Scientist: How does a nanobody grip a surface where aromatic rings, exposed backbone and charged side chains sit side by side? That is the problem at this site on a nicotinamidase from an unclassified Phytomonas.

The target sequence is METINPKTDALLVVDVQNDFALPTGALYVPHSEALIPKINQLLSQHTFRICVGTQDWHPNNHSSFKTYGGPWPVHCIRGTHGAALHADLNEAYLQAIIRKGTLAELESYSAFFDTNGGATGLEGLLCSLGVRRVVVCGIALDYCVFETVKSAVSCGFEVLVLEDLCQALSDESGGKAMEEMRAAGVKVLLSSELCSPKKDDKGQFNV

The starting nanobody is QVQLQESGGGLVQPGGSLRLSCAASGTIFSESDMGWYRQAPGKERELVASIFPVGYTLYAESVEGRFTISRDNVKNTLYLQMNSLKPEDTAMYYCRDFDTNSWGQGTQVTVSS

Structure prediction before any mutation:
Amino acid sequence: METINPKTDALLVVDVQNDFALPTGALYVPHSEALIPKINQLLSQHTFRICVGTQDWHPNNHSSFKTYGGPWPVHCIRGTHGAALHADLNEAYLQAIIRKGTLAELESYSAFFDTNGGATGLEGLLCSLGVRRVVVCGIALDYCVFETVKSAVSCGFEVLVLEDLCQALSDESGGKAMEEMRAAGVKVLLSSELCSPKKDDKGQFNV
Amino acid sequence: QVQLQESGGGLVQPGGSLRLSCAASGTIFSESDMGWYRQAPGKERELVASIFPVGYTLYAESVEGRFTISRDNVKNTLYLQMNSLKPEDTAMYYCRDFDTNSWGQGTQVTVSS
């Protein structure tokens, strides 16, 4: 069991967006819609210092798109339905949104940095709030989650990944992503292995 | 400086096979997103296949089931195994490192009887 510290633990909910989580989405990740009730349950059961959602937020000429020479179909165009967070994700629990991949010539699979090392501001936000550990869930385990986790480790955060609250693009690459995260010192857990700290007689967490 | 050098192109009959190689230097190859592109005369360069560090692969519809992208992180080499070649596969084939936006010089594949 891992005890959540409501003063120093953050939750990152990665890219739970319509283009990834709806069967009609431009880059649908199969079975990812089943994560949403579980993520909402997680958000309701625990108190984090901050819960952050992330979004791919591309201009319409983004270099990652096939029409501009990249590997992906057009997806997550900023300000469109495809880029919006899935309507069933309970945004009332998210205190901040970090948007990434906003420059046409740069990809940002990591919620922390683009491919040229340019910061999204997420590290600064978390550090300014005294966050020391990040708990990560979302889409896709073998891509944006993986790169976000790697960045979090490199920034000096302790990292937990909730295996049952991530969805991979494929079983093989998802398995390899998990192996690499564990090798980097990341704890890979089920959400059922989290617990809340004990409260005192006035309902305040004992931290 | 990143350098990418393709090899393995040539003339082959329809239905034949070729294996392309791309030797990489000046990059952390094991951490790079890599891909193969092709450009036929008078056409735009198109993505053929891509492979990411944890092994996820993507293929153009026109080559799926016939081509296999792979990587050897010990030798810092990207491969494209091309089977059941067709005349429409005739093109200059290029290796790309997505992380550095680096390209090789290309290797010619010609499929004709």

Colleague: It has to cover the rings without stranding polar groups. All the structures and outcomes here are computed predictions, plausible but not checked by measurement. Numbering runs sequentially along each chain, without an antibody scheme.

Scientist: The first step is Y56R, in the binder's CDR2. Tyr56 rests against the target's Trp72, Leu169 and Ser170. What happens?

Colleague: It underperforms badly in silico. No reliable binding arrangement emerges, so new contacts are unknown. A flexible, charged chain is probably a poor substitute for a ring between tryptophan and leucine.

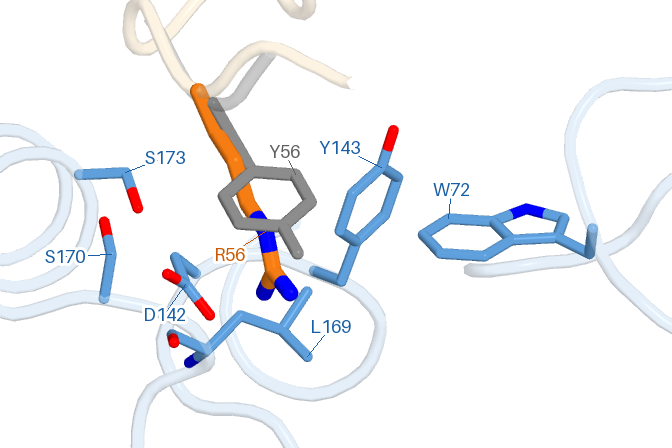
Y56R overlaid on the earlier pose near Trp72, Leu169 and Ser170, with the old side chain gray, the new one orange and target residues blue. In every panel, a dashed line is a polar contact in that particular model; the text goes by what most predictions agree on, which may be fewer bonds.

Scientist: What about T100S in CDR3, where Thr100 makes no lasting contact with the target?

Colleague: It is predicted to be neutral. Ser100 stays clear of the target too, so the lost methyl group probably matters little. The starting design remains the current lead.

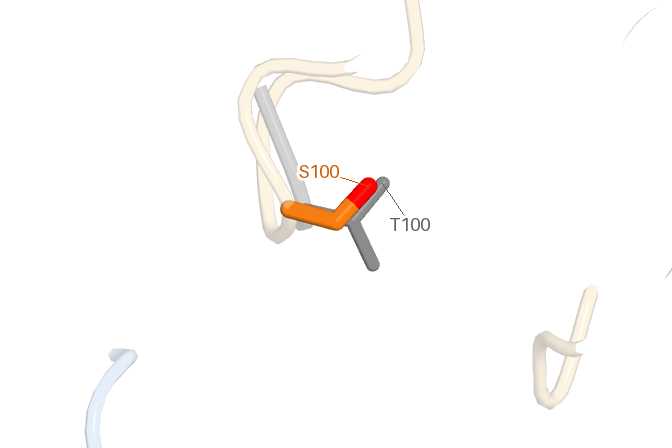
T100S, with no target residue near enough to draw.

Scientist: And S50L in CDR2? Ser50 only grazes the target's Pro71.

Colleague: That ranks far lower, and the model cannot place the binder with confidence. Leucine may need more room than this spot offers.

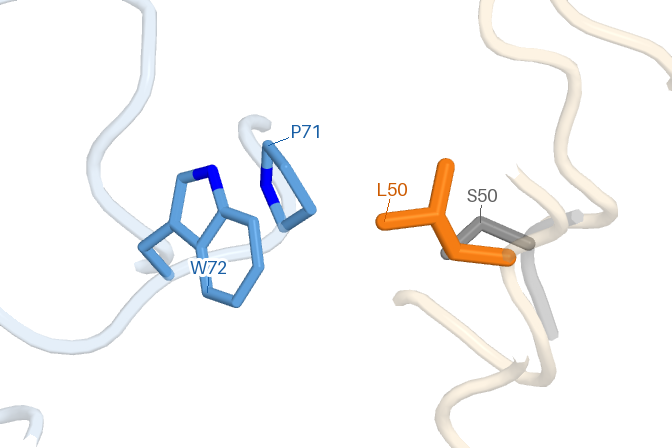
S50L beside the target's Pro71 and Trp72.

Scientist: Y56M replaces the tyrosine lying against the target's Trp72, Leu169 and Ser170 with methionine. How does it fare?

Colleague: It is predicted to weaken binding sharply, leaving the complex ill defined. Methionine is hydrophobic, but presumably cannot reproduce the broad, rigid face of tyrosine.

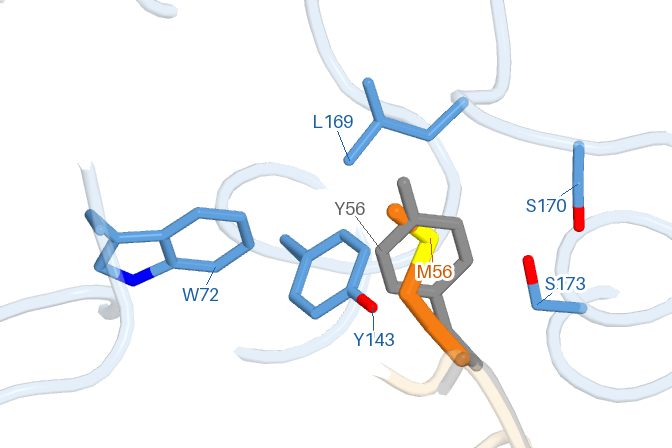
Y56M near the target's Trp72, Leu169 and Ser170.

Scientist: Y56H puts a different ring against those same three target residues. What then?

Colleague: This also ranks much lower, with no dependable pose. Aromaticity alone seems insufficient, perhaps because histidine is smaller and its ring more polar.

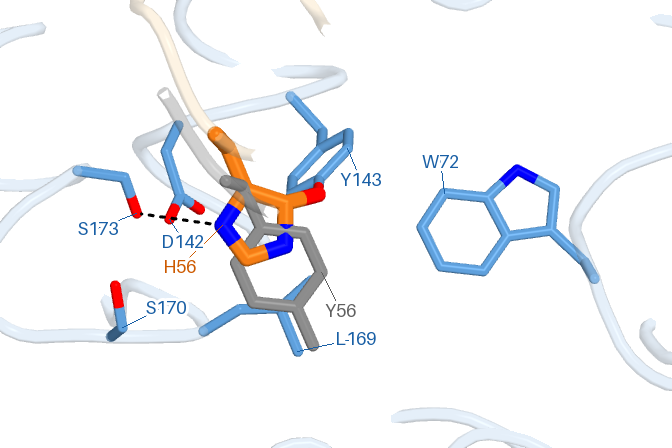
Y56H near the target's Trp72, Tyr143, Leu169 and Ser170.

Scientist: How about L58R? Leu58, in CDR2, sits against the target's Pro71 and Trp72.

Colleague: The replacement is predicted to be strongly deleterious. The binder's placement becomes uncertain, plausibly because a long, charged side chain fits that nonpolar patch poorly.

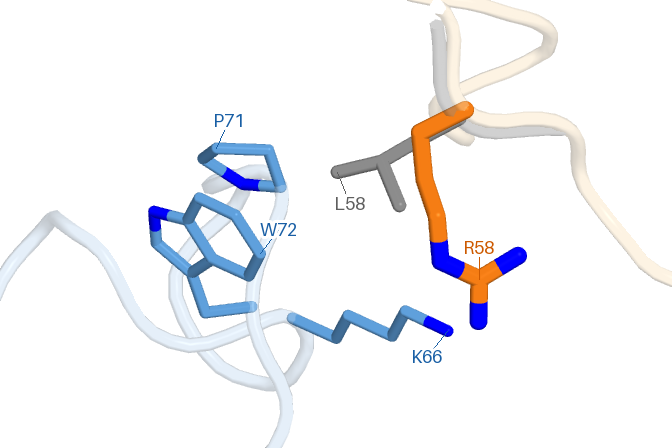
L58R overlaid on the earlier pose near the target's Lys66, Pro71 and Trp72.

Scientist: S50K puts lysine where serine just brushes the target's Pro71. What is the prediction?

Colleague: It underperforms by a wide margin in silico and yields no trustworthy arrangement. Leucine and lysine differ in charge but both outsize serine, which points to crowding.

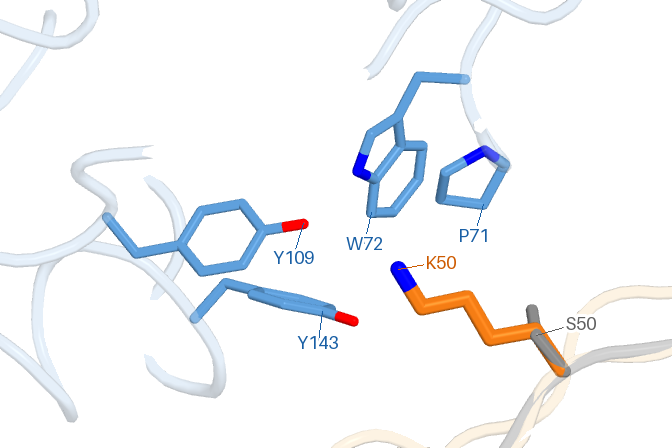
S50K overlaid on the earlier pose near the target's Pro71, Trp72, Tyr109 and Tyr143.

Scientist: And Y56L, with leucine taking over from the tyrosine against the target's Trp72, Leu169 and Ser170?

Colleague: It ranks lower, though less drastically than the other replacements there, and its pose is again uncertain. Compact hydrophobic bulk may partly stand in for tyrosine. The starting design is still the current lead.

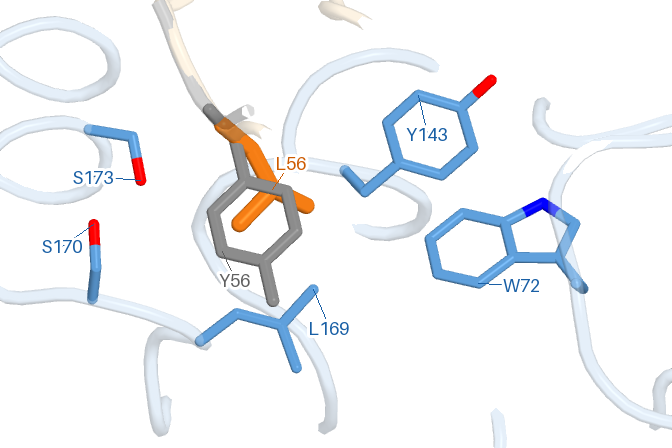
Y56L near the target's Trp72, Leu169 and Ser170.

Scientist: What does F98L do? Phe98, in CDR3, leans on the target's Pro71.

Colleague: It outperforms the starting design in silico and becomes the current lead. Leu98 keeps the Pro71 contact. Elsewhere, the binder's Asp33 now meets the target's Tyr143, and its Val54 reaches Ser173. The smaller side chain may let the nanobody settle closer.

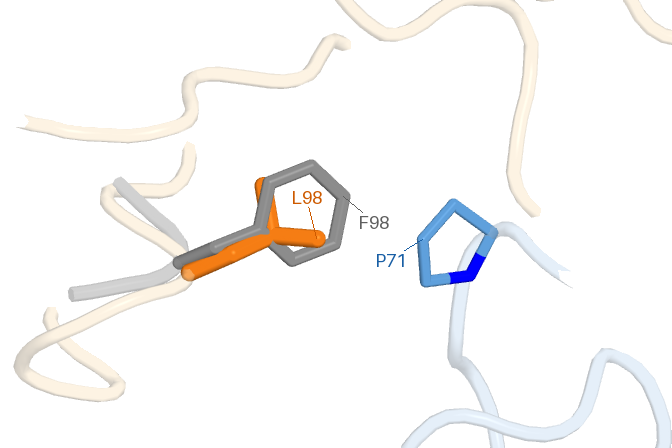
F98L beside the target's Pro71.

Scientist: Next door is D99H. Asp99 makes only a glancing contact with the target's Thr115. How does that compare?

Colleague: It is predicted to strengthen binding, so it joins F98L in the current lead. His99 lies against the target's Tyr109 and Thr115, and the binder's Asp33 gains a hydrogen bond to Tyr109, although Val54 loses touch with Ser173. The ring probably offers a better packing surface than the carboxylate.

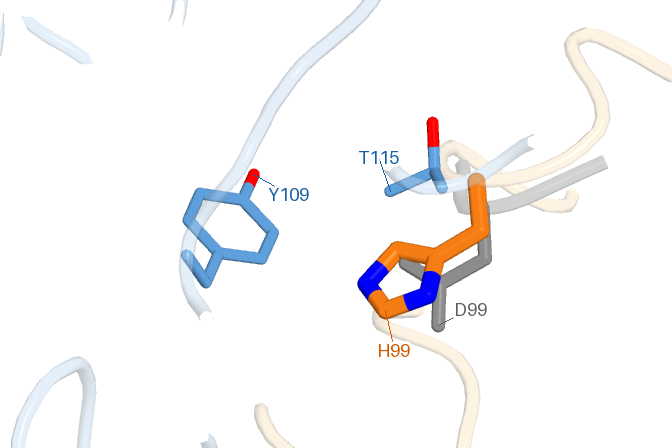
D99H beside the target's Tyr109 and Thr115.

Scientist: Consider D33V in CDR1. Asp33 now hydrogen-bonds to the target's Tyr109 and Tyr143, and also nestles against the latter.

Colleague: That is predicted to be deleterious, so Asp33 stays. Val33 hardly reaches either tyrosine, and its side chain cannot hydrogen-bond, which likely explains the drop. The binder's Val54 and Tyr56 gain contacts with Ser173 and Trp72 respectively, while its Phe52 loses one with Leu169.

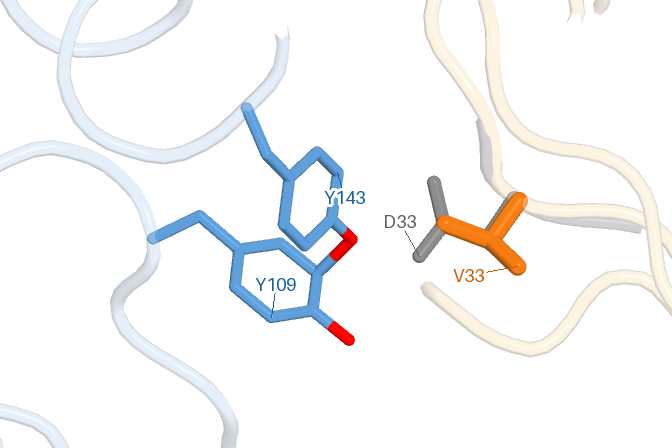
D33V beside the target's Tyr109 and Tyr143.

Scientist: L58D puts aspartate in place of the leucine against the target's Pro71 and Trp72. What follows?

Colleague: It ranks far below the current lead, without a convincing pose. Since both charges fare poorly, the loss of leucine's nonpolar fit is a likelier cause than the sign of the charge.

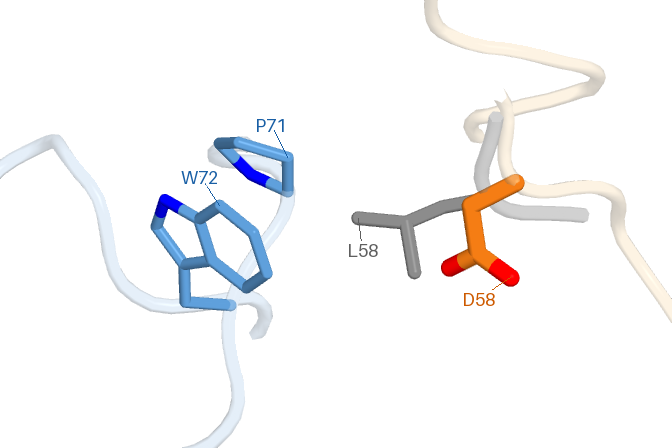
L58D beside the target's Pro71 and Trp72.

Scientist: What about V54T in CDR2? Val54 touches the target's Asp142, Phe146, Lys176 and Ala177.

Colleague: It is predicted to strengthen binding greatly and is carried into the current lead. Thr54 hydrogen-bonds to the backbone of Asp142 and retains the packing with Asp142, Phe146 and Ala177, trading Lys176 for Ser173. Threonine has nearly valine's shape, so it probably adds a polar anchor without sacrificing fit.

The rest of the interface shifts too. The binder's Phe52 gains Tyr109 and Glu147, and its Tyr56 gains Tyr143, while its Asp33 loses both hydrogen bonds and its packing on Tyr143.

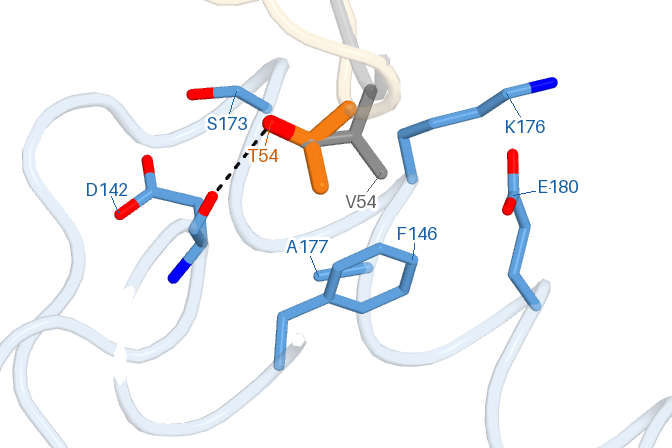
V54T among the target's Asp142, Phe146, Ser173, Lys176 and Ala177.

Scientist: And F52V, also in CDR2? Phe52 now spans the target's Tyr109, Tyr143 and Glu147.

Colleague: The variant underperforms heavily in silico. Val52 reaches only Tyr143, and the binder's Tyr56 loses its own contact with that residue. Asp33 recovers its interactions with the target's two tyrosines, but these apparently cannot make up for the missing ring.

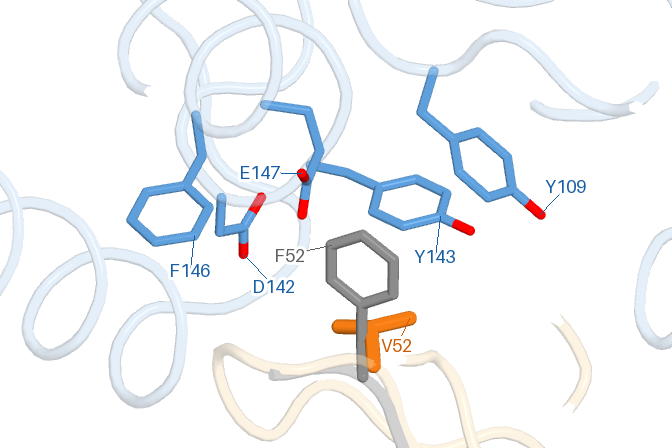
F52V near the target's Tyr109, Tyr143 and Glu147.

Scientist: How does D33R fare, with the current lead's Asp33 only skimming the target's Tyr109?

Colleague: It is predicted to be highly deleterious, and no credible complex forms in the model. The aspartate's slight contact doesn't explain so large a drop. Arginine may be too bulky here, or its charge unwelcome beside the binder's own Arg96.

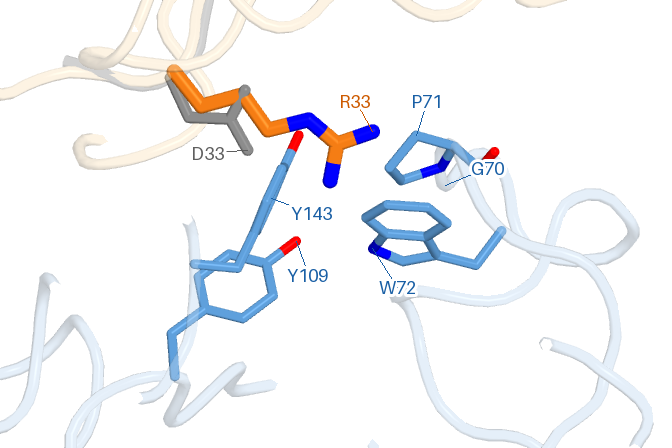
D33R overlaid on the earlier pose near the target's Pro71, Trp72, Tyr109 and Tyr143.

Scientist: What of L58Y, putting tyrosine where leucine meets the target's Pro71 and Trp72?

Colleague: It ranks much lower. Tyr58 keeps Pro71 and reaches the target's Lys66, but loses Trp72, which the binder's Tyr56 picks up instead. Together with the charged replacements, this suggests that leucine's shape matters as well as its hydrophobicity.

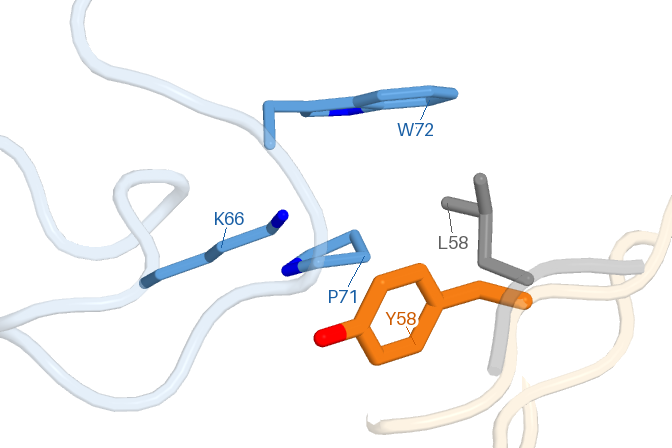
L58Y beside the target's Lys66, Pro71 and Trp72.

Scientist: Which design comes out best overall?

Colleague: The one combining V54T/F98L/D99H. It ranks far higher than the start, and its interface is predicted with confidence.

Its sequence is QVQLQESGGGLVQPGGSLRLSCAASGTIFSESDMGWYRQAPGKERELVASIFPTGYTLYAESVEGRFTISRDNVKNTLYLQMNSLKPEDTAMYYCRDLHTNSWGQGTQVTVSS

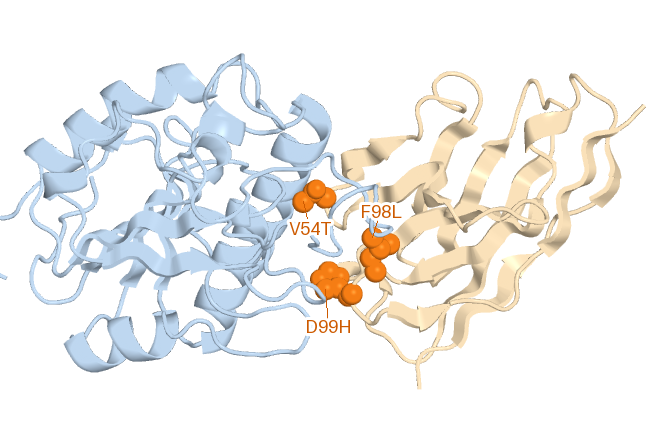
The final complex, with the target pale blue, the binder pale orange and the side chains changed from the start as orange spheres.

Scientist: So what does this target want from a binder?

Colleague: The predictions favor nonpolar cover for the target's Pro71, supplied by the binder's Leu47, Leu58 and Leu98, with Leu58 also covering Trp72. Beside that patch, the binder's Tyr37 and Arg96 hydrogen-bond to the backbone of Gly69, although neither they nor Leu47 are varied here.

They also favor large rings in CDR2: Phe52 against the target's Tyr109, Tyr143 and Glu147, and Tyr56 against Tyr143, Leu169, Ser170 and Ser173. Binder position 54 suits a small branched residue with a hydroxyl for the backbone of Asp142. Position 99, beside the target's Thr115, prefers histidine to aspartate, while position 100 tolerates serine or threonine.

On the binder, the predictions argue against enlarging Ser50, shrinking Phe52, giving up Tyr56, putting charge or tyrosine at position 58, and exchanging Asp33 for valine or arginine. Even a residue with little direct contact may have little room for change.